Substitutions in a nanobody directed at a DUF503 domain-containing protein

A glutamate on a helix of the target sat against the nanobody's CDR2 loop, where it accepted hydrogen bonds from backbone and side chains alike. The target was a DUF503 domain-containing protein from unclassified Candidatus Omnitrophota, possibly one domain of it. All structures and outcomes here are predictions, unsupported by any measurement of affinity.

Target sequence: MFVGCLKADIFIPYSRSLKDKRRVIRRIKHKVRNNFNVSVAEKPSDKWQTCELSFVCVNYAKDFVDKTISSIEKFISLDRDVQLVGIKIDVI

Starting nanobody: QVQLVESGGGLVQVGGSLRLSCVVSGSVLNLPLLGWYRQAPGKRREMVADITLSGSTDYAGSVKGRFTISRDNAKKTSYLQMNNVKPEDTGVYYCRLFNFRSYWGQGTQVTVSS

Co-folded model of the target and the binder:
Amino acid sequence: MFVGCLKADIFIPYSRSLKDKRRVIRRIKHKVRNNFNVSVAEKPSDKWQTCELSFVCVNYAKDFVDKTISSIEKFISLDRDVQLVGIKIDVI
Amino acid sequence: QVQLVESGGGLVQVGGSLRLSCVVSGSVLNLPLLGWYRQAPGKRREMVADITLSGSTDYAGSVKGRFTISRDNAKKTSYLQMNNVKPEDTGVYYCRLFNFRSYWGQGTQVTVSS
Repeated sequence: MFVGCLKADIFIPYSRSLKDKRRVIRRIKHKVRNNFNVSVAEKPSDKWQTCELSFVCVNYAKDFVDKTISSIEKFISLDRDVQLVGIKIDVI
Repeated sequence: QVQLVESGGGLVQVGGSLRLSCVVSGSVLNLPLLGWYRQAPGKRREMVADITLSGSTDYAGSVKGRFTISRDNAKKTSYLQMNNVKPEDTGVYYCRLFNFRSYWGQGTQVTVSS
């Protein structure tokens, strides 16, 4: 059994408020949950242009975990409202 | 301003090898997604390969096993190693940075001759 974790550090260039941030991040969470079988969590923060999102998946096939993680990273990298500024990946 | 400069294009024999380089310069913190695309005369620009910040890669089916994308984050450079080239690999090769939006290089010609 393999557990994959992706921590993504996100910058939101056009966010001008916490309301703007919530709208962008909610959209990203929704899209990821619709396309991937993962659990997603947002780190609490008062900063309105930055966000840390964590994604966790489990599978008995390591290749499936690796592909899920890389697909989420690419998905966020292609988003037109955010910039991916850091990542950390752990597979146990 | 962000600029992408390709190099390494030229004439290569069928079955031969060629290495393309793309240097990214300008005001960018990270290079989240780097890619190579190509366009043959009369055809649409198509994806060849891309590589994420973490090093995860994707390839078009027509080049898988023959081409390898890599990156050097310290040099802000992506590479496309083209091995066992075929006539259908002929075209203009463009590097792409996707960071919030797409940035493209001007392209470098690759010509595969028999």

Numbering is sequential along each chain and follows no antibody scheme. The glutamate, target E73, engaged binder T52, L53 and S54, while binder D50 paired with target K74, and D58 with K67 and K74. In CDR1, N30 met target strand residue V85, and L33 lay against L78 on the helix. In CDR3, F98 covered target S77, L78 and R80, N99 touched Q83, and F100 rested on loop residues P13, Y14, R80 and D81. Each variant was built on the best design so far, the current lead, and compared with it.

Variant 1. Our model estimated that F98->V + S102->D boosted binding. The smaller valine kept contact with target L78 but released S77 and R80. Position 102, previously without a steady partner, formed a salt bridge with R80, while binder D58 lost its bridge to K67. An acid plausibly suited R80, which had started close to the binder's like-charged R96, though either substitution could explain the gain. Both were carried forward.

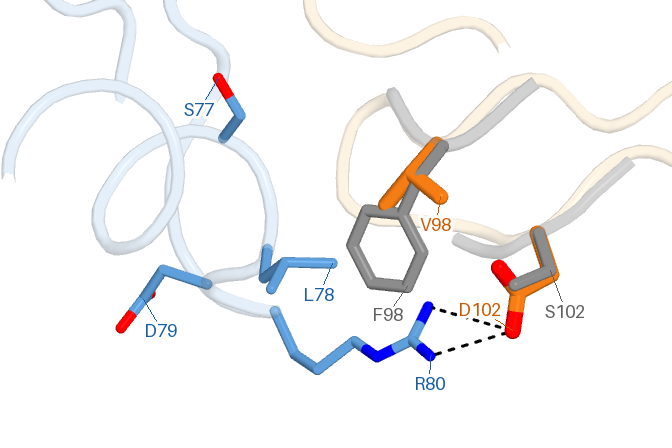
F98->V + S102->D beside target S77, L78, D79 and R80, with old side chains gray, new ones orange and target residues blue. The close-ups each come from a single predicted structure, whose polar contacts are dashed; the text counts only contacts that most of the models share.

Variant 2. For L53->W + F100->W, the predicted effect was highly unfavorable for binding. The nanobody adopted a different pose. Position 53 left target E73, G86 and I87 for N35, F36 and F75, while position 100 left P13, Y14 and R80 to hydrogen-bond with the backbone of R33 and N34. The original site may have lacked room for one or both indole rings.

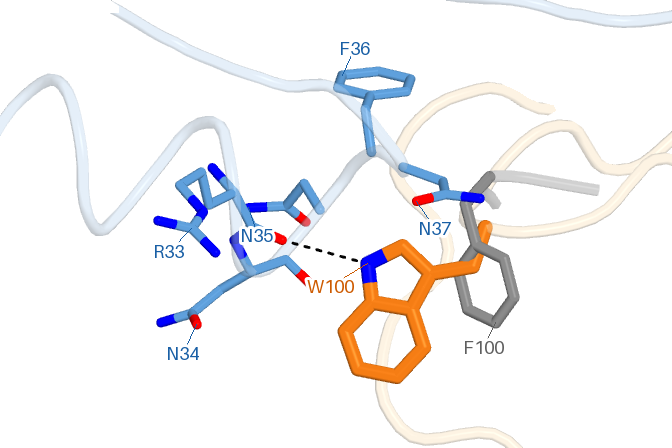
F100->W near target R33 to N37, with the old binder laid onto the new pose.

Variant 3. In this model, P32->N + F100->L appeared to leave the nanobody better at binding. Proline had only rested against target L84, whereas asparagine, which can donate hydrogen bonds, bonded to its backbone. Leucine kept target P13 and exchanged Y14 and R80 for D81, V82 and Q83, suggesting that a flexible aliphatic group settled differently from a flat ring. Binder L33 gained contact with K74 and L53 with L84, although N30 lost its bond to V85. This variant became the current lead.

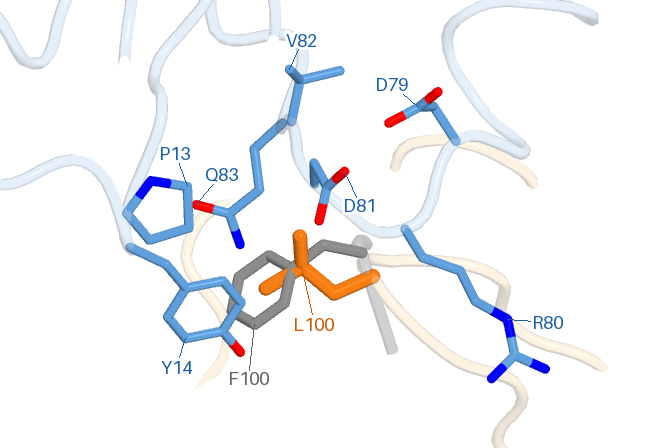
F100->L among target P13, Y14 and D79 to Q83.

Variant 4. The model output for N30->T + L100->A was impaired binding. Threonine preserved the bond that N30 now made to the backbone of target L84 and added contact with V85. Alanine, however, only grazed the region around P13, V82 and Q83 that leucine had filled, and binder N99 lost a hydrogen bond to Q83. The vacated space was a likely cost.

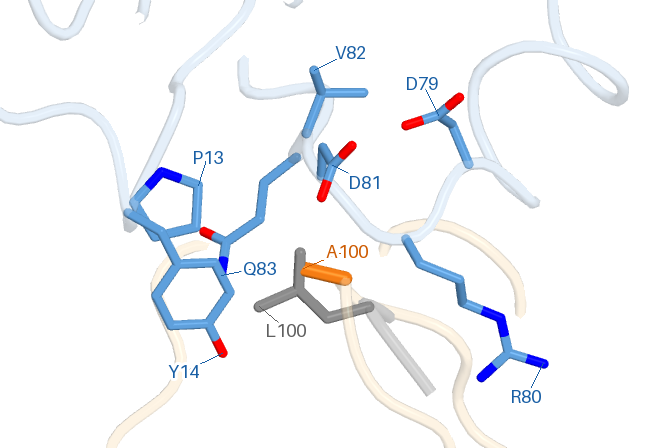
L100->A among target P13, Y14 and D79 to Q83.

Variant 5. Swapped into the current lead, L29->R + N30->S made little difference to predicted binding. Leucine had scarcely reached the target, whereas the long arginine lay against F11, Q83 and V85 and hydrogen-bonded to Q83. Serine retained the bond to the target L84 backbone, but binder N32 lost its own. Gains and losses may have cancelled, and the lead was unchanged.

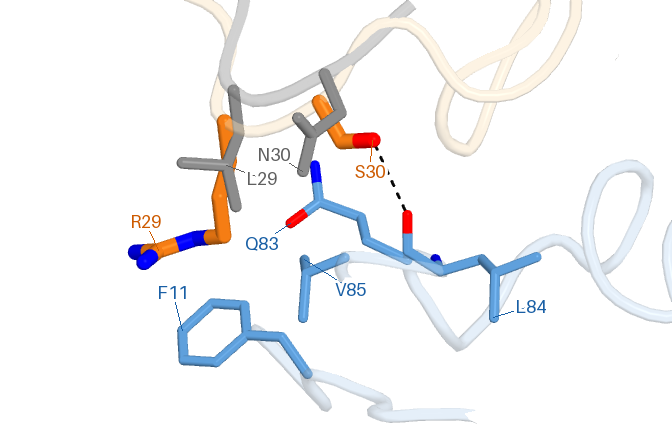
L29->R + N30->S beside target F11, Q83, L84 and V85.

Variant 6. The N30->I + S56->G + N99->Q variant, set against the current lead, was predicted to be a stronger binder. Isoleucine gave up the hydrogen bond to target L84 for a nonpolar contact with V85. Glutamine stayed against Q83 without the earlier hydrogen bond, and position 56 remained marginal near S70. Burial of V85 may have helped, but the contacts did not clearly explain the gain. All three substitutions were carried forward.

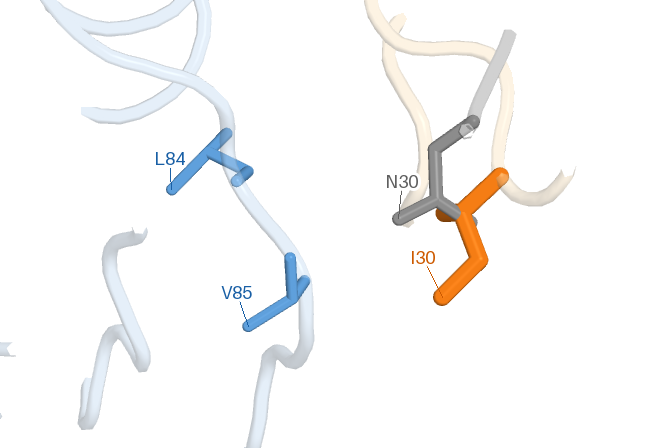
N30->I beside target L84 and V85.

Variant 7. Our model estimated that I30->M + L53->H + Q99->G diminished binding. Methionine found no steady partner where isoleucine had met target V85. Histidine kept the bond to E73, which came from the binder's backbone, and glycine traded contact with Q83 for a backbone bond to R80. Binder N32 also let go of L84, so a looser hold on the target strand may have been responsible.

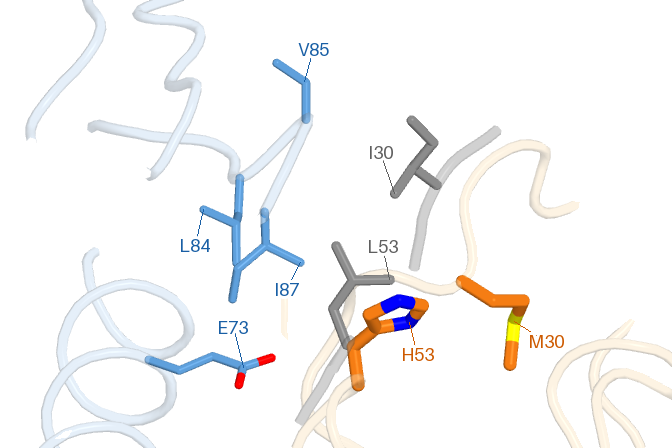
L53->H + I30->M near target E73, L84, V85 and I87.

Variant 8. For N32->G + Q99->S + L100->F, the computed effect was strongly unfavorable for binding. Glycine, having no side chain, lost all steady contact with target L84. Phenylalanine kept P13 and Q83 but not D81 or V82. Serine hydrogen-bonded to Q83, apparently too little compensation for undoing the residues gained in variant 3.

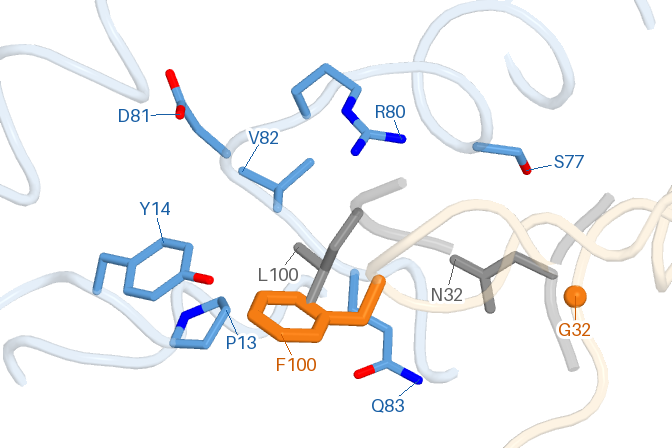
L100->F + N32->G near target P13, Y14, S77 and R80 to Q83.

Variant 9. In this model, L33->F + S54->Q + G56->A appeared to leave the nanobody much worse at binding. Phenylalanine still touched target K74 and L78, and alanine merely brushed S70. Glutamine reached I87 but lost serine's side-chain hydrogen bond to E73. Binder L100 also slipped from D81 and Q83, suggesting that added bulk had disturbed the fit across the interface.

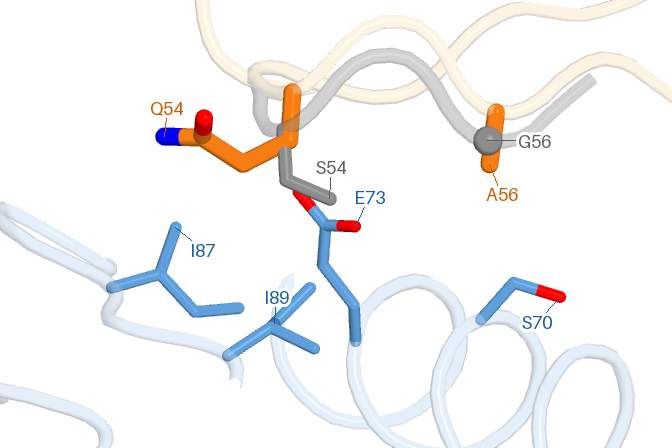
S54->Q + G56->A near target S70, E73, I87 and I89.

Variant 10. The model output for G56->M + L100->V was weaker binding. Methionine made fuller contact with target S70, but binder D58 lost its salt bridge to K67. Valine touched R80 and Q83 while giving up P13, D81 and V82, probably because it was too short to span the space between the target's loops.

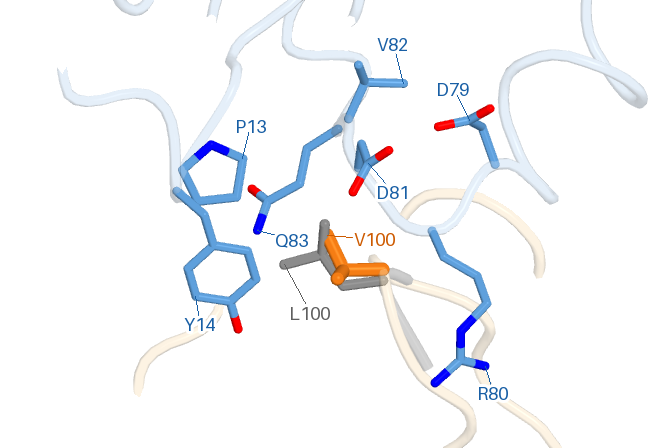
L100->V among target P13, Y14 and D79 to Q83.

Variant 11. Swapped into the current lead, N32->D + D50->L + L100->D severely impaired predicted binding. No reliable pose emerged, so new contacts could not be read. On chemical grounds, the substitutions removed a hydrogen-bond donor at target L84, deleted a salt bridge to K74 and placed an acid near target D81. Any of these could have contributed.

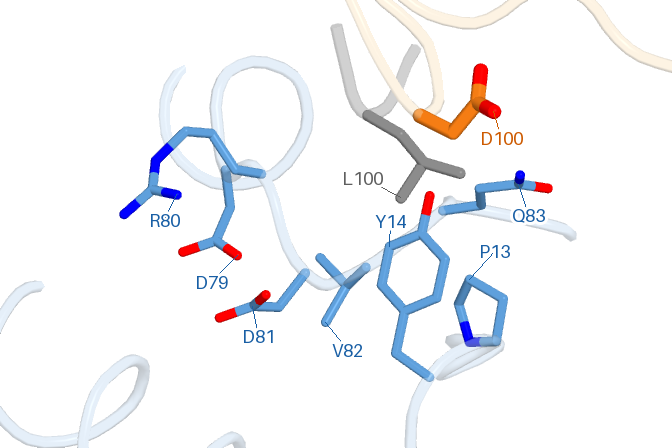
L100->D near target P13, Y14 and D79 to Q83, with the variant laid onto the earlier design's pose.

Variant 12. The S54->K + D58->Y variant, set against the current lead, was modelled as a far weaker binder. Tyrosine lay along target K67, S70 and K74 and hydrogen-bonded to S70 and S71, but could not reproduce aspartate's salt bridges. Lysine reached I87 and I89 while losing the side-chain bond to E73, and binder N32 detached from L84. Extensive new contact seemed a poor replacement for these polar pairings.

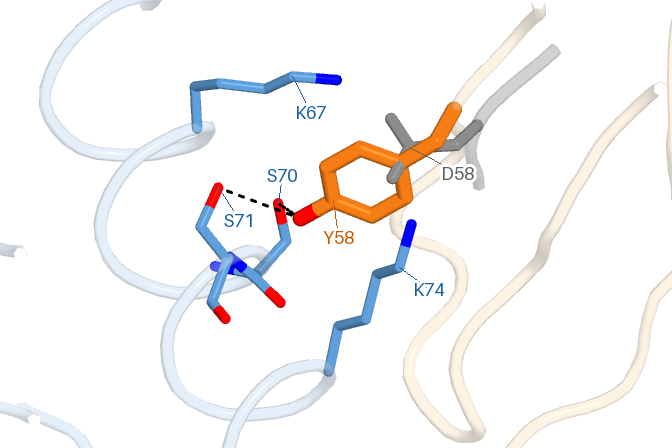
D58->Y beside target K67, S70, S71 and K74.

Variant 13. Our model estimated that L53->Y + L100->H reduced binding. Position 53 again kept its backbone bond to target E73. Histidine hydrogen-bonded to Y14 but abandoned leucine's contacts with P13 and D81 to Q83. Binder L31 settled on the target strand at L84 to G86, while N32 and Q99 lost their partners, an exchange that appeared to fit less well.

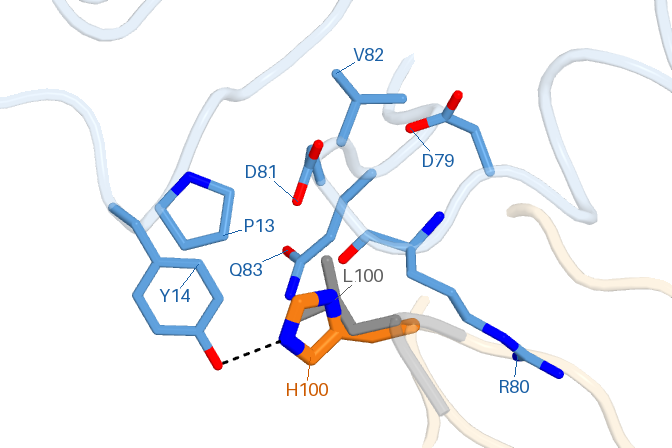
L100->H among target P13, Y14 and D79 to Q83.

Variant 14. For D58->T + L100->R, the predicted effect was unfavorable for binding. Threonine gave up the salt bridges to target K67 and K74 and only skimmed K74. Arginine retained P13 and V82 and bonded to Y14, but lay against the like-charged target R80. Both substitutions made the binder more positive near basic target residues, a plausible cause.

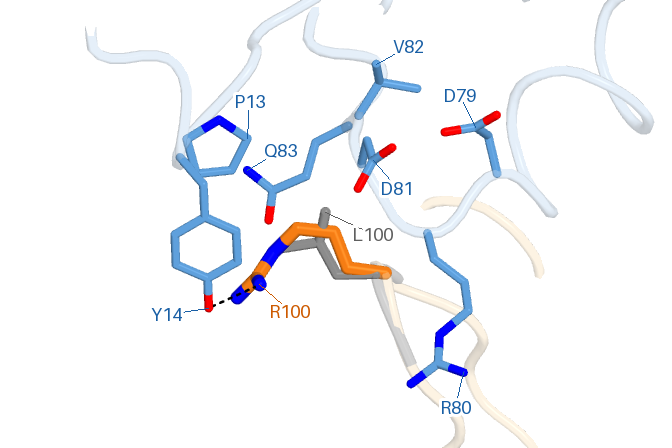
L100->R among target P13, Y14 and D79 to Q83.

Variant 15. In this model, L33->K + L100->F appeared to leave the nanobody far worse at binding. The complex could not be placed with confidence. Leucine 33 had rested on target K74 and L78, so lysine would have brought positive charge to a basic and a nonpolar neighbor. Phenylalanine at 100, already part of variant 8, may have added to the loss.

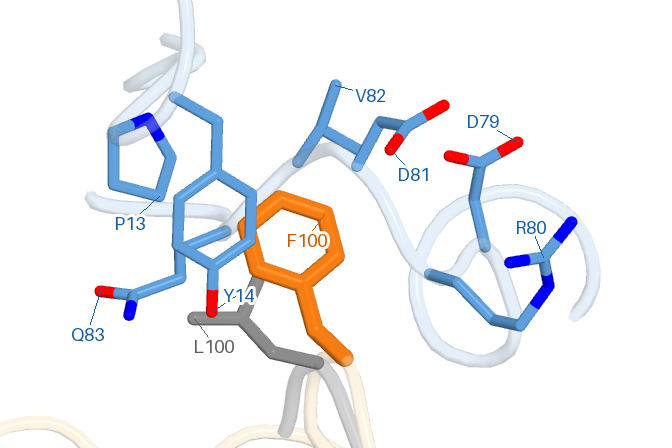
L100->F near target P13, Y14 and D79 to Q83, with the variant laid onto the earlier design's pose.

Variant 16. The model output for I30->T + Q99->N was poorer binding. Threonine hydrogen-bonded to the backbone of target L84, and asparagine to Q83, but position 30 lost V85 and binder L100 lost D81. Read alongside variant 6, this suggested that nonpolar contact was worth more here than extra hydrogen bonds, which must compete with water.

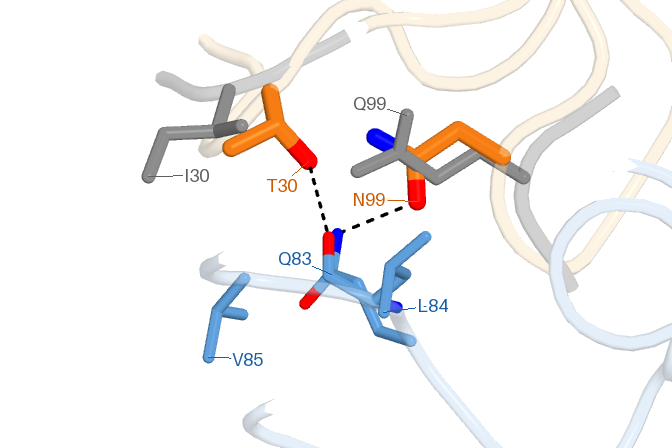
I30->T + Q99->N beside target Q83, L84 and V85.

Variant 17. Swapped into the current lead, I30->E + L33->H sharply lowered predicted binding. Glutamate made only glancing contact with target V85, and binder L100 lost D81. Histidine still touched K74 and L78, so the contacts alone did not explain the size of the drop. Both substitutions set polar groups against nonpolar surface, which was probably costly.

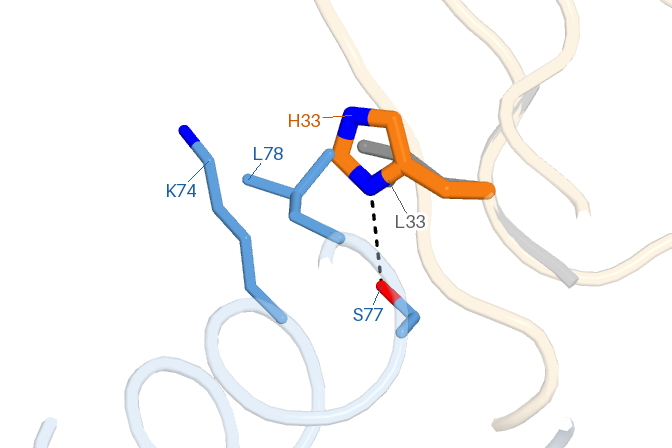
L33->H beside target K74, S77 and L78.

Variant 18. The L33->V + T52->K variant, set against the current lead, was expected to be a much weaker binder. Its pose was too uncertain to interpret. Valine would have shortened the reach toward target K74 and L78. Lysine would have replaced the compact hydroxyl partner of E73 with a long, positive side chain next to K74.

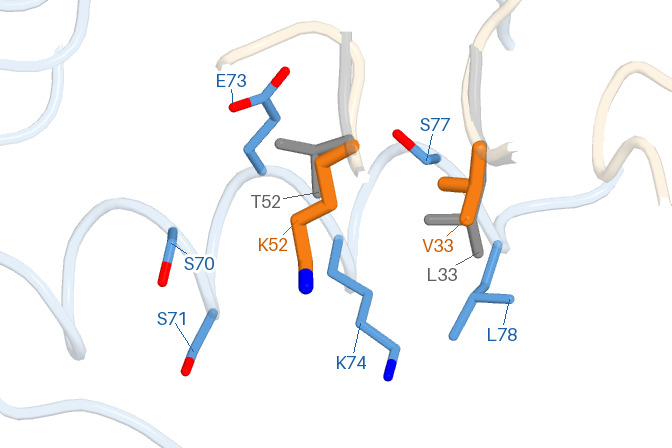
T52->K + L33->V near target S70, S71, E73, K74, S77 and L78, with the variant laid onto the earlier design's pose.

The best design overall was variant 6, which carried N30->I + P32->N + S56->G + F98->V + N99->Q + F100->L + S102->D. Its interface was modelled with confidence, and its predicted binding was far better than that of the starting nanobody. The salt bridge from D102 to target R80 was no longer among its contacts.

Final nanobody: QVQLVESGGGLVQVGGSLRLSCVVSGSVLILNLLGWYRQAPGKRREMVADITLSGGTDYAGSVKGRFTISRDNAKKTSYLQMNNVKPEDTGVYYCRLVQLRDYWGQGTQVTVSS

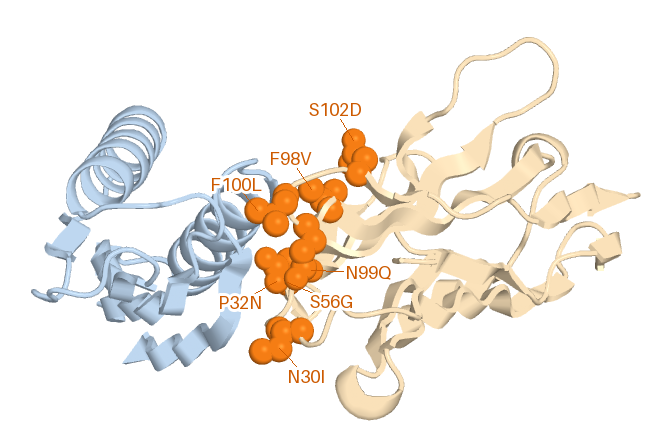
The whole final complex, with the target pale blue, the binder pale orange and side chains that differ from the start shown as orange spheres.

Because substitutions always came in groups, the preferences of single positions remain inferences. Along the target helix, the predictions favored binder aspartates at 50 and 58 for K74 and K67, small hydroxyl side chains at 52 and 54 for E73, and leucine at 33 against K74 and L78. Every variant that replaced L33 fared far worse. On the target strand, they favored isoleucine at 30 against V85 and asparagine at 32 for the L84 backbone. In CDR3, they favored valine at 98 on target L78, glutamine at 99 on Q83, and leucine at 100 between P13 and D81 to Q83. They disfavored removing the CDR2 acids, enlarging positions 52 to 54, and exchanging L100 for a shorter, aromatic or charged residue, even when the exchange brought new hydrogen bonds.